# Contacts along a transglycosylase groove

A glutamate sits near the aromatic side chains of this target, a bacterial transglycosylase SLT domain-containing protein, and pairs with an arginine of the starting minibinder. The binder has two helices and a tail ending in acidic residues. All structures and binding effects here are computed, with none measured in a laboratory.

Target: MKRKTLQTLIACIPFLSFAQSSNWDSEMIAITEGNSEHIIMGSAGIQAAQWDQLQHPKFWQQIMILSPDSVLVNVGATRQIITKMSNKDWHSQTEVQKTIFKDSVRTVFGLSADEKINVTTGKNDFYRFDLVFESLPQGVSAFEQFGVDPWYAQSILLIESPGRMQKSSVGAYGPFQLMPAVARSMGLTVNRSVDERKDFMRSAYAASQLLKRICIPSAKGIAEGAGLTVDEHSIWFRLLTMHVYHAGALNVKAVVNAIGPVASGEELIQKMWVTSAGSFGNCSQNYSQLTLAAHIQLDYIVKHKGIPVYNCNTIVE

Starting binder: MEDSDDEEEEFLEALADILIEIMDNGDPDNDDDKDYIIALIHEVAKILRGRNGSSFGFGFEDDD

A model of the two together, with the target as the first chain:
Amino acid sequence: MKRKTLQTLIACIPFLSFAQSSNWDSEMIAITEGNSEHIIMGSAGIQAAQWDQLQHPKFWQQIMILSPDSVLVNVGATRQIITKMSNKDWHSQTEVQKTIFKDSVRTVFGLSADEKINVTTGKNDFYRFDLVFESLPQGVSAFEQFGVDPWYAQSILLIESPGRMQKSSVGAYGPFQLMPAVARSMGLTVNRSVDERKDFMRSAYAASQLLKRICIPSAKGIAEGAGLTVDEHSIWFRLLTMHVYHAGALNVKAVVNAIGPVASGEELIQKMWVTSAGSFGNCSQNYSQLTLAAHIQLDYIVKHKGIPVYNCNTIVE
Amino acid sequence: MEDSDDEEEEFLEALADILIEIMDNGDPDNDDDKDYIIALIHEVAKILRGRNGSSFGFGFEDDD
């Protein structure tokens, strides 16, 4: 009799932990907070395909944990890190001094005069991995409920609004950073008195429907037009879809056309990091690099450093 | 050039409002027409987002 009672208790816990893990061909991680369990996406697929070995995601991983008091001098095309400097020391230079410094880097490293040398500021003040655990499980659960790949919920929350609810009154707003007209097209009320983009579940609904109705079908059409076979659960296809979400289908199609024939989706994505077309430039190129870096950094935190005190920042409210 | 940008932003916002009205007044059962209009709204919104400097987390690197 006690073993049947124990089965009831165990059945509740396992079903809560594993009920959703198999639908998306992706690792899922259960996070405990007291007696509650929460589900986030794991990064086993990213690691299995060796995306974590590429320099572009590694570079952005370092930027995500670096203080804005520092900058990394890096090669634009390869993301090779030349040196770290104080932000103050870099920005105290004249434009002539900055040019001389970049030219000296080109000479020392055997780079052409046309090679872009970037100076990139640390962004650990924006990428607040200590604050995301409040929203990530909620986003994953919402997208599961709406029948949309929850990997996109986690991706958007990690890189567009990592752990913060933006109170911007203009442009993109809320946890999913939706533009007003996009939110309204999904049935949200957005005006000067009411802005449903700040409501997490309404925002998650609108973002999920944008992905389902527009971004995923557009990405599939673009990939198939480039001669690729689409597996919608592949990391490269998810990254292509993230580019459509951020830059729009017309810009993504323009850059994919400029790249031309590729042997794989992985090659396509990597070429998108260094190709411009239409309005697809540096910020657009970085979007999938940042997506990979954020997932990799989150996975490191969860599996190696342990989760910070989950609600310390919210207890003060 | 900024005066021209302000006029273009107002035009694009008005265009997005018109597209929403067309969608709302269309056949509620025609999902293909709705999706086409939503795709146009998405493209307009991406143009507007670029003008408003919305790449906060992605545009910190500067060659200057």

Trp60 and all residues numbered above 64 are the target's; the rest are the binder's. Each variant is compared with the reference, the best design so far.

## The helices and the acidic tail

Met23Leu + Asp35Glu + Phe60Gln + Glu61Gly alters contacts with the target's Ser185 (Met23), Arg213 (Asp35) and, faintly, Lys123 (Phe60). Glu61 bridges Arg79 and hydrogen-bonds to Thr120 and Asn286. Predicted affinity decreases. Leu23 and Glu35 keep their partners, but Gly61 retains only a backbone bond to Asn286. Asp63 takes over Arg79, perhaps compensating incompletely, and His42 loses Tyr245.

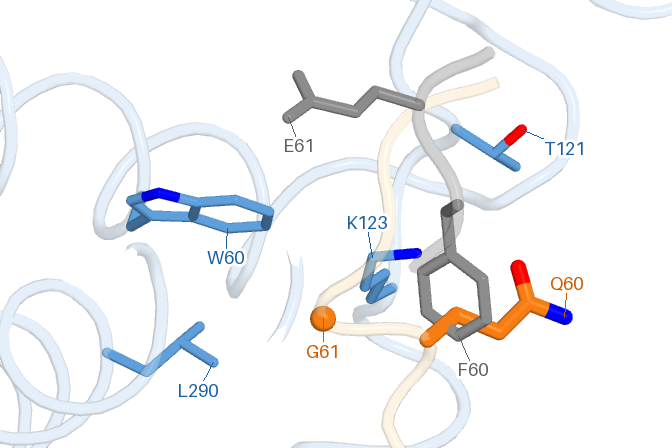
Glu61Gly and Phe60Gln near Trp60 and Lys123, with old side chains gray (overlaid on the new pose), new ones orange and target residues blue. Here and below, any dashes link polar atoms that lie close in one sampled model; a bond that most other predictions lack is treated as absent in the text.

In Met23Leu + His42Trp + Glu43Asp + Asp64Asn, the outgoing histidine rests against Leu210 and Tyr245, Glu43 bonds to the backbone of Ala249 and Leu250, and Asp64 lies near like-charged Glu95. The binder appears, in prediction, to bind far less tightly. No reliable pose emerges, so crowding by tryptophan is only a guess.

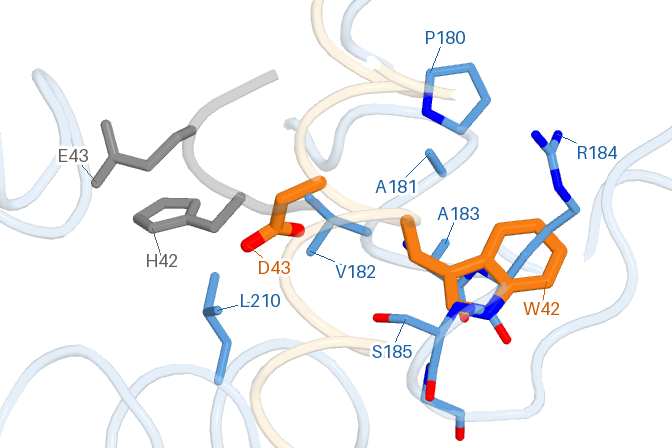
Glu43Asp and His42Trp, overlaid on the earlier pose, with Val182, Met186 and Leu210.

Ala45Glu + Lys46Gln + Asp62Glu replaces an alanine against Met179, a lysine along Tyr245 to Ala247 and an aspartate paired with Val119 through the backbone. The variant is predicted to perform on par with the reference, which stays. Glu45 bonds to the backbone of Ala181 and Val182, and Glu62 reaches Arg79. Losing the Val119 pairing and Arg49's contact with Met179 may offset these gains.

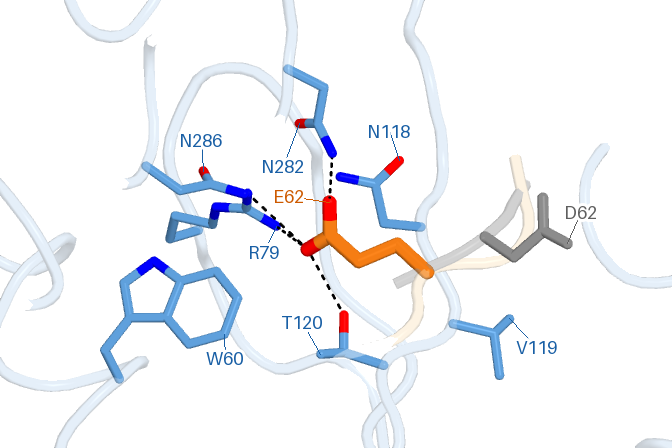
Asp62Glu with Trp60, Arg79, Thr120 and Asn282.

Asp17Leu + Ala39Ser + Ile41Glu + Glu61Gln changes the partners of Arg184, Ile214, Ala181 and Arg79, respectively. Computed affinity falls sharply, and the binder cannot be placed with confidence. Removing acids from the arginines while making nonpolar contacts polar could explain this, though no mutation is isolated.

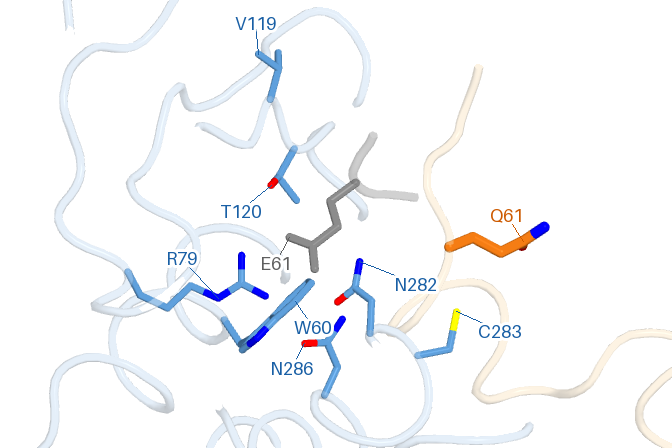
Glu61Gln, overlaid on the earlier pose, with Trp60, Arg79 and Asn286.

Ile38Tyr + Ala39Leu + Phe60Arg + Asp63Glu enlarges two residues lying on Ile214, with Ile38 also on Met186, and changes two that only graze the target. The modelled binder holds much less tightly. Tyr38 spreads onto Ser185 and Arg213, Glu63 bridges Lys116, and Asp35 stops packing against Arg213. Added bulk may seat the helix poorly despite the new contacts.

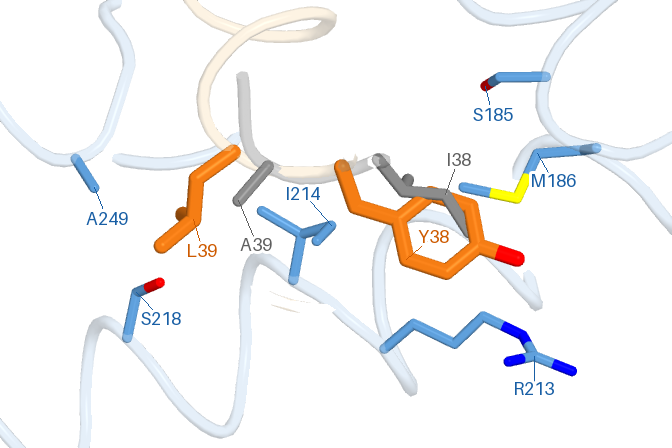
Ile38Tyr and Ala39Leu with Met186, Arg213 and Ile214.

## The second helix and the stretch around His246

Lys46Gln + Ile47Glu + Asp64Gln changes the lysine bonded to Tyr245's backbone, an isoleucine with no lasting partner and the aspartate near Glu95. This variant is predicted to outperform the reference. Gln46 bonds to His246's backbone, Glu47 to Asn251 and Ser279, and Gln64 rests on Asn282. Lys46Gln also appeared in a neutral variant, so the new Glu47 bonds or relief of charge repulsion are likelier explanations. All three mutations carry forward into the new reference.

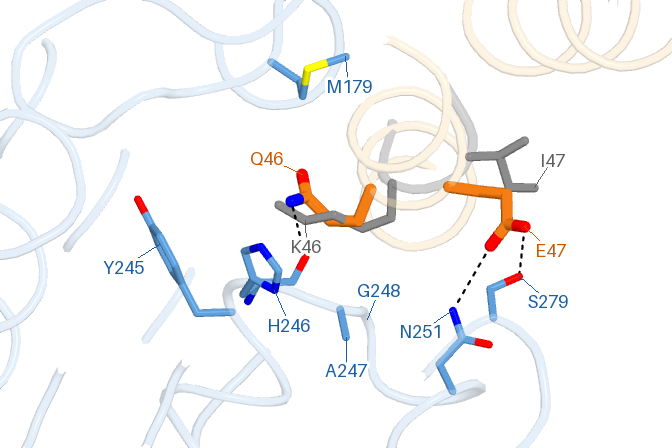
Lys46Gln and Ile47Glu with His246, Asn251 and Ser279.

Met23Tyr + Phe56Tyr + Asp63Asn replaces the methionine on Ser185, an unengaged phenylalanine and an aspartate that, in this reference, bridges Lys98 and Lys102 and bonds to Trp90 and Val119. Predicted affinity decreases. Tyr23 bonds to Ser185's backbone and Tyr56 to Asp125, but Asn63 only skims the surface. The lost salt bridges plausibly outweigh the additions.

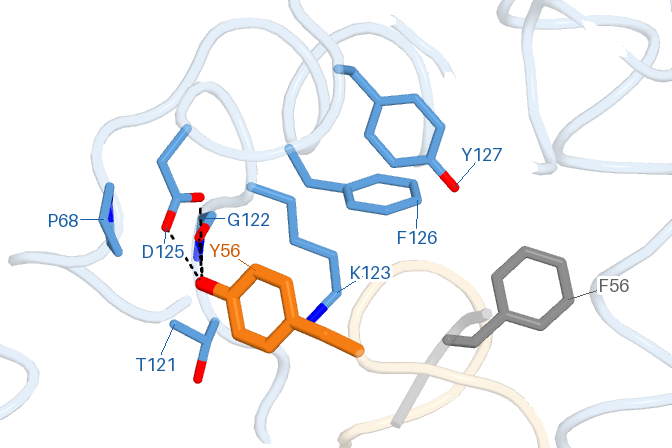
Phe56Tyr with Gly122, Lys123, Asp125 and Phe126.

His42Glu + Glu47Asn + Asn52Met alters the histidine against Leu210, Val244 and Tyr245, the glutamate at Asn251 and Ser279, and an asparagine on Val170. The binder is expected to bind far less tightly, and its pose is uncertain. A carboxylate may suit the histidine's largely nonpolar surroundings poorly.

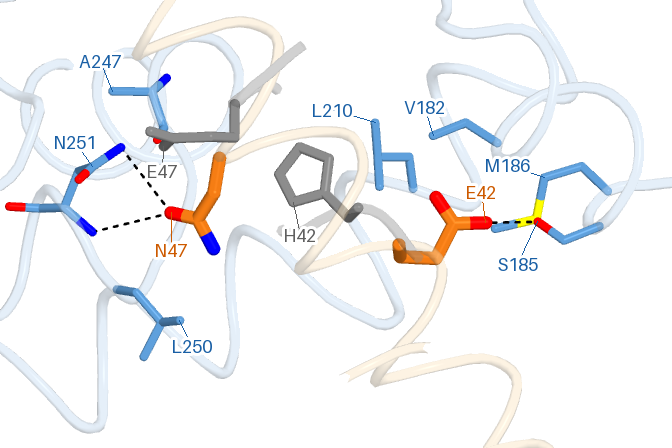
His42Glu and Glu47Asn with Val182, Leu210 and Asn251.

Glu43Asp + Gly59Ile + Phe60Arg + Asp62Glu changes the glutamate at Ala249 and Leu250, two residues brushing Lys123, and an aspartate touching His91, Val119 and Thr121. Predicted performance matches the reference, which is retained. Asp43 preserves the backbone bonds, suggesting that a shorter acid can serve. Ile59 settles on Trp60 and Leu290, perhaps balancing the near detachment of Glu62.

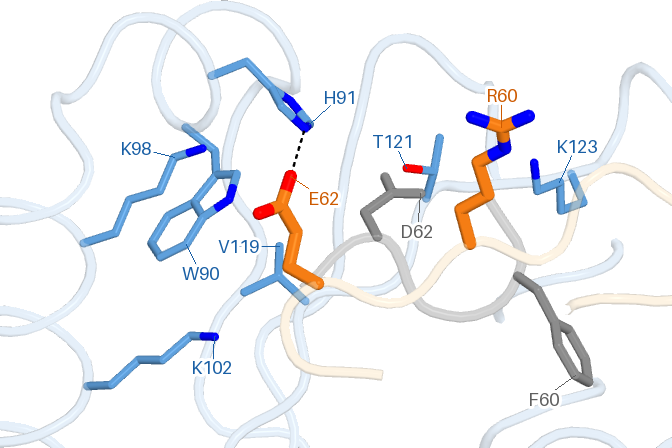
Asp62Glu and Phe60Arg with His91, Val119, Thr121 and Lys123.

Lys34Glu + Glu47Ser + Ser54Ala replaces a lysine close to like-charged Arg213, the glutamate bonded to Asn251 and Ser279, and a serine without steady contacts. Computed affinity declines. Glu34 gains a salt bridge to Arg213, but Ser47 reaches only Asn251, and Glu61 loses Arg79 and Trp60. Those losses may dominate.

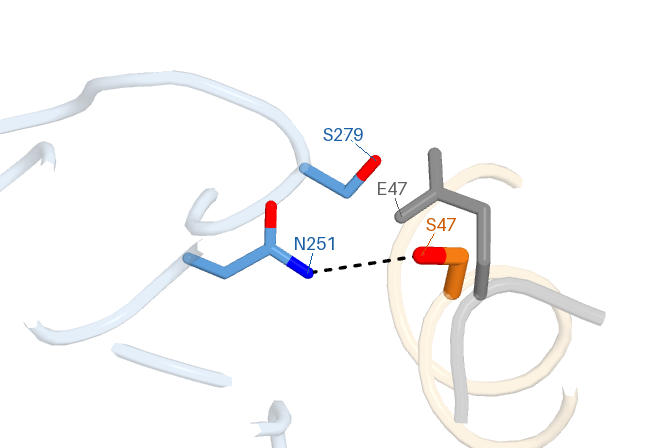
Glu47Ser with Asn251 and Ser279.

## The tail and the Arg213 patch

Ile38Phe + Asp62His + Asp63Tyr puts rings in place of the isoleucine on Ser185, Met186 and Ile214 and the aspartates along Val119. The modelled binder holds far less tightly. Phe38 adds contact with Arg213, while His62 and Tyr63 hardly meet the target. Losing the backbone pairing and the bridges to Lys98 and Lys102 is a likely cost, though a ring at 38 again accompanies a large drop.

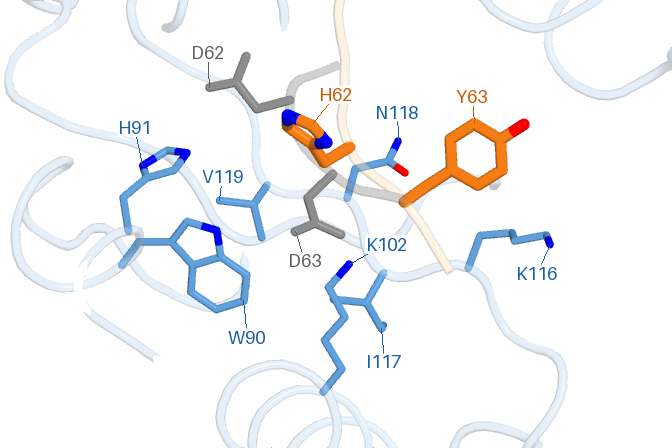
Asp63Tyr and Asp62His with Trp90, Lys102, Asn118 and Val119.

Glu43Lys + Phe58His + Asp63Leu swaps the acids at Ala249 and Lys98, plus a phenylalanine grazing Lys123. The variant is predicted to underperform the reference. Lys43 loses its backbone bonds, probably because an amine cannot accept hydrogen bonds from amide NH groups. His58 bonds to Lys123 through its backbone. Leu63 keeps the Val119 pairing without the salt bridges, and Glu61 leaves Arg79.

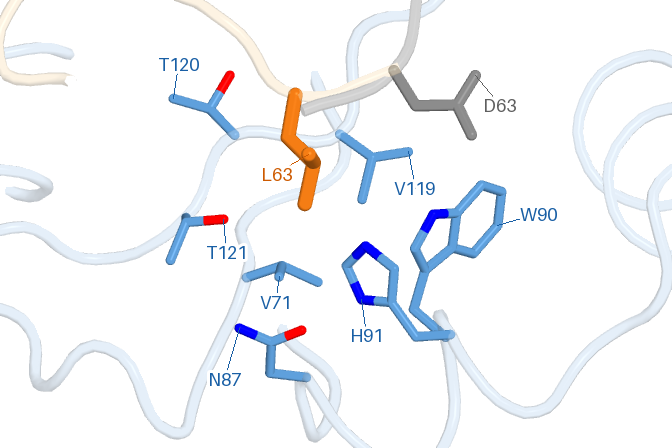
Asp63Leu with Trp90, His91 and Val119.

Met23Gln + Phe56Leu + Phe58Tyr + Phe60Gln changes the methionine on Ser185 and three phenylalanines with little or no contact. Predicted affinity decreases. Yet Gln23 bonds to Ser185's backbone, and Tyr58 lies against Phe126, Tyr287 and Leu290 while bonding to His246. The contacts do not explain the decline.

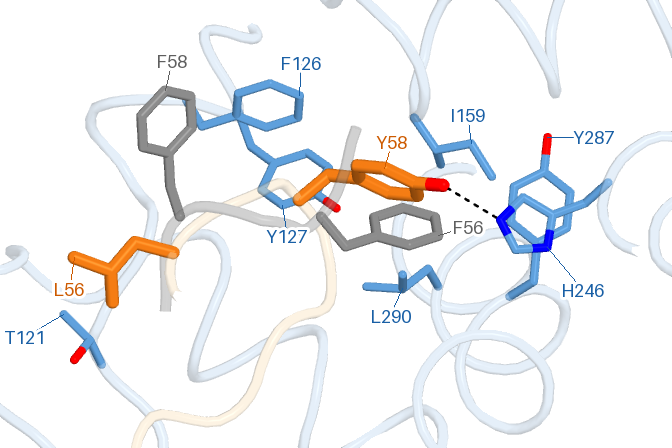
Phe58Tyr and Phe56Leu, with the old binder overlaid on the new pose, near Phe126, His246 and Tyr287.

Asp35Phe + Gly59Ser + Asp63Asn + Gln64Leu replaces the acids paired with Arg213 and with Lys98 and Lys102, the glycine near Lys123 and the glutamine on Asn282. The binder appears much more weakly bound in the prediction. Phe35 moves onto Ile214 and Ser59 onto Phe126 and Tyr127, but Asn63 keeps only its backbone pairing and Glu61 loses Arg79. Breaking salt bridges on both helix and tail probably accounts for much of the fall.

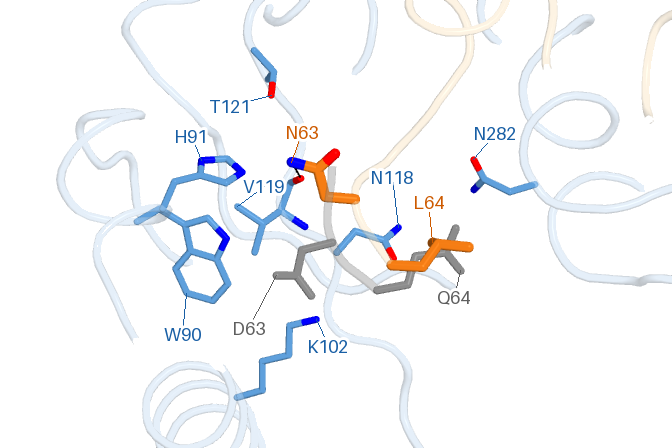
Asp63Asn and Gln64Leu with Lys102, Val119 and Asn282.

Ile38Arg + Ala45Glu + Gly50Leu + Asp63Glu changes the isoleucine on Met186 and Ile214, the alanine on Met179, a glycine without a steady partner and the aspartate at Lys98 and Lys102. The variant is predicted to perform better than the reference. Arg38 keeps its packing and bonds to Ser185's backbone, despite nearby Arg213. Glu45 bonds to the backbone of Ala181 and Val182, Leu50 covers Ala247 and Ser279, and Glu63 preserves the salt bridges. Adding contacts while retaining the anchors may explain the gain, though no mutation earns sole credit. All four carry forward.

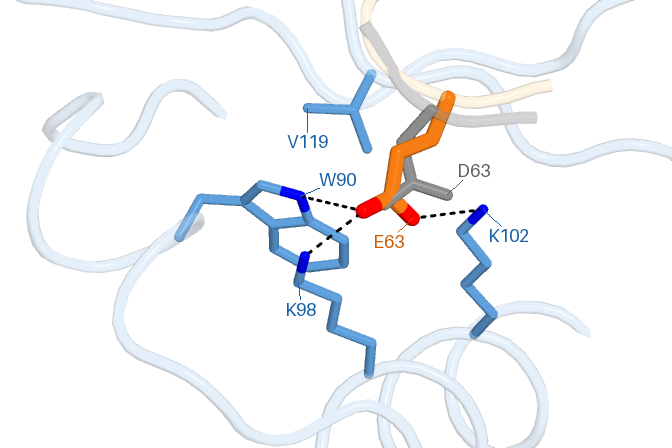
Asp63Glu with Trp90, Lys98, Lys102 and Val119.

## The whole interface

The best design carries Ile38Arg + Ala45Glu + Lys46Gln + Ile47Glu + Gly50Leu + Asp63Glu + Asp64Gln. It is predicted to bind far better than the start, with a confidently modelled interface.

Final binder: MEDSDDEEEEFLEALADILIEIMDNGDPDNDDDKDYIRALIHEVEQELRLRNGSSFGFGFEDEQ

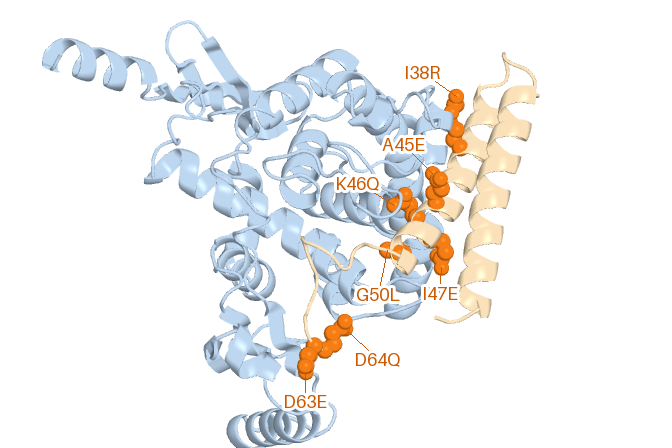
The final complex, with the target pale blue, the binder pale orange and side chains that differ from the start as orange spheres.

Because mutations come in groups, preferences at single positions remain inferences. The predictions favor acids facing the target's basic residues: Asp17 at Arg184, Asp35 at Arg213, Glu61 at Arg79, and an acid at 63 for Lys98 and Lys102. Arg49 answers the target's Glu160.

Along the second helix, they favor hydrogen-bond acceptors: an acid at 43 for the Ala249 and Leu250 backbone, and Glu47 for Asn251 and Ser279. Glu45 and Gln46 fit too, although they also occur in a neutral variant. His42 sits against Leu210 and Tyr245, while Ile20, Met23, Ala39, Ile41 and Leu50 supply nonpolar packing. Position 38 accommodates isoleucine or flexible arginine.

The predictions argue against rings at 38, lysine at 43, shorter residues at 47, uncharged residues at 61 or 63, and the replacements tried for Met23 and His42. Extra contacts from the tail's aromatic stretch bring no predicted gain in these variants, whereas both improvements keep the acidic anchors and add contacts along the second helix.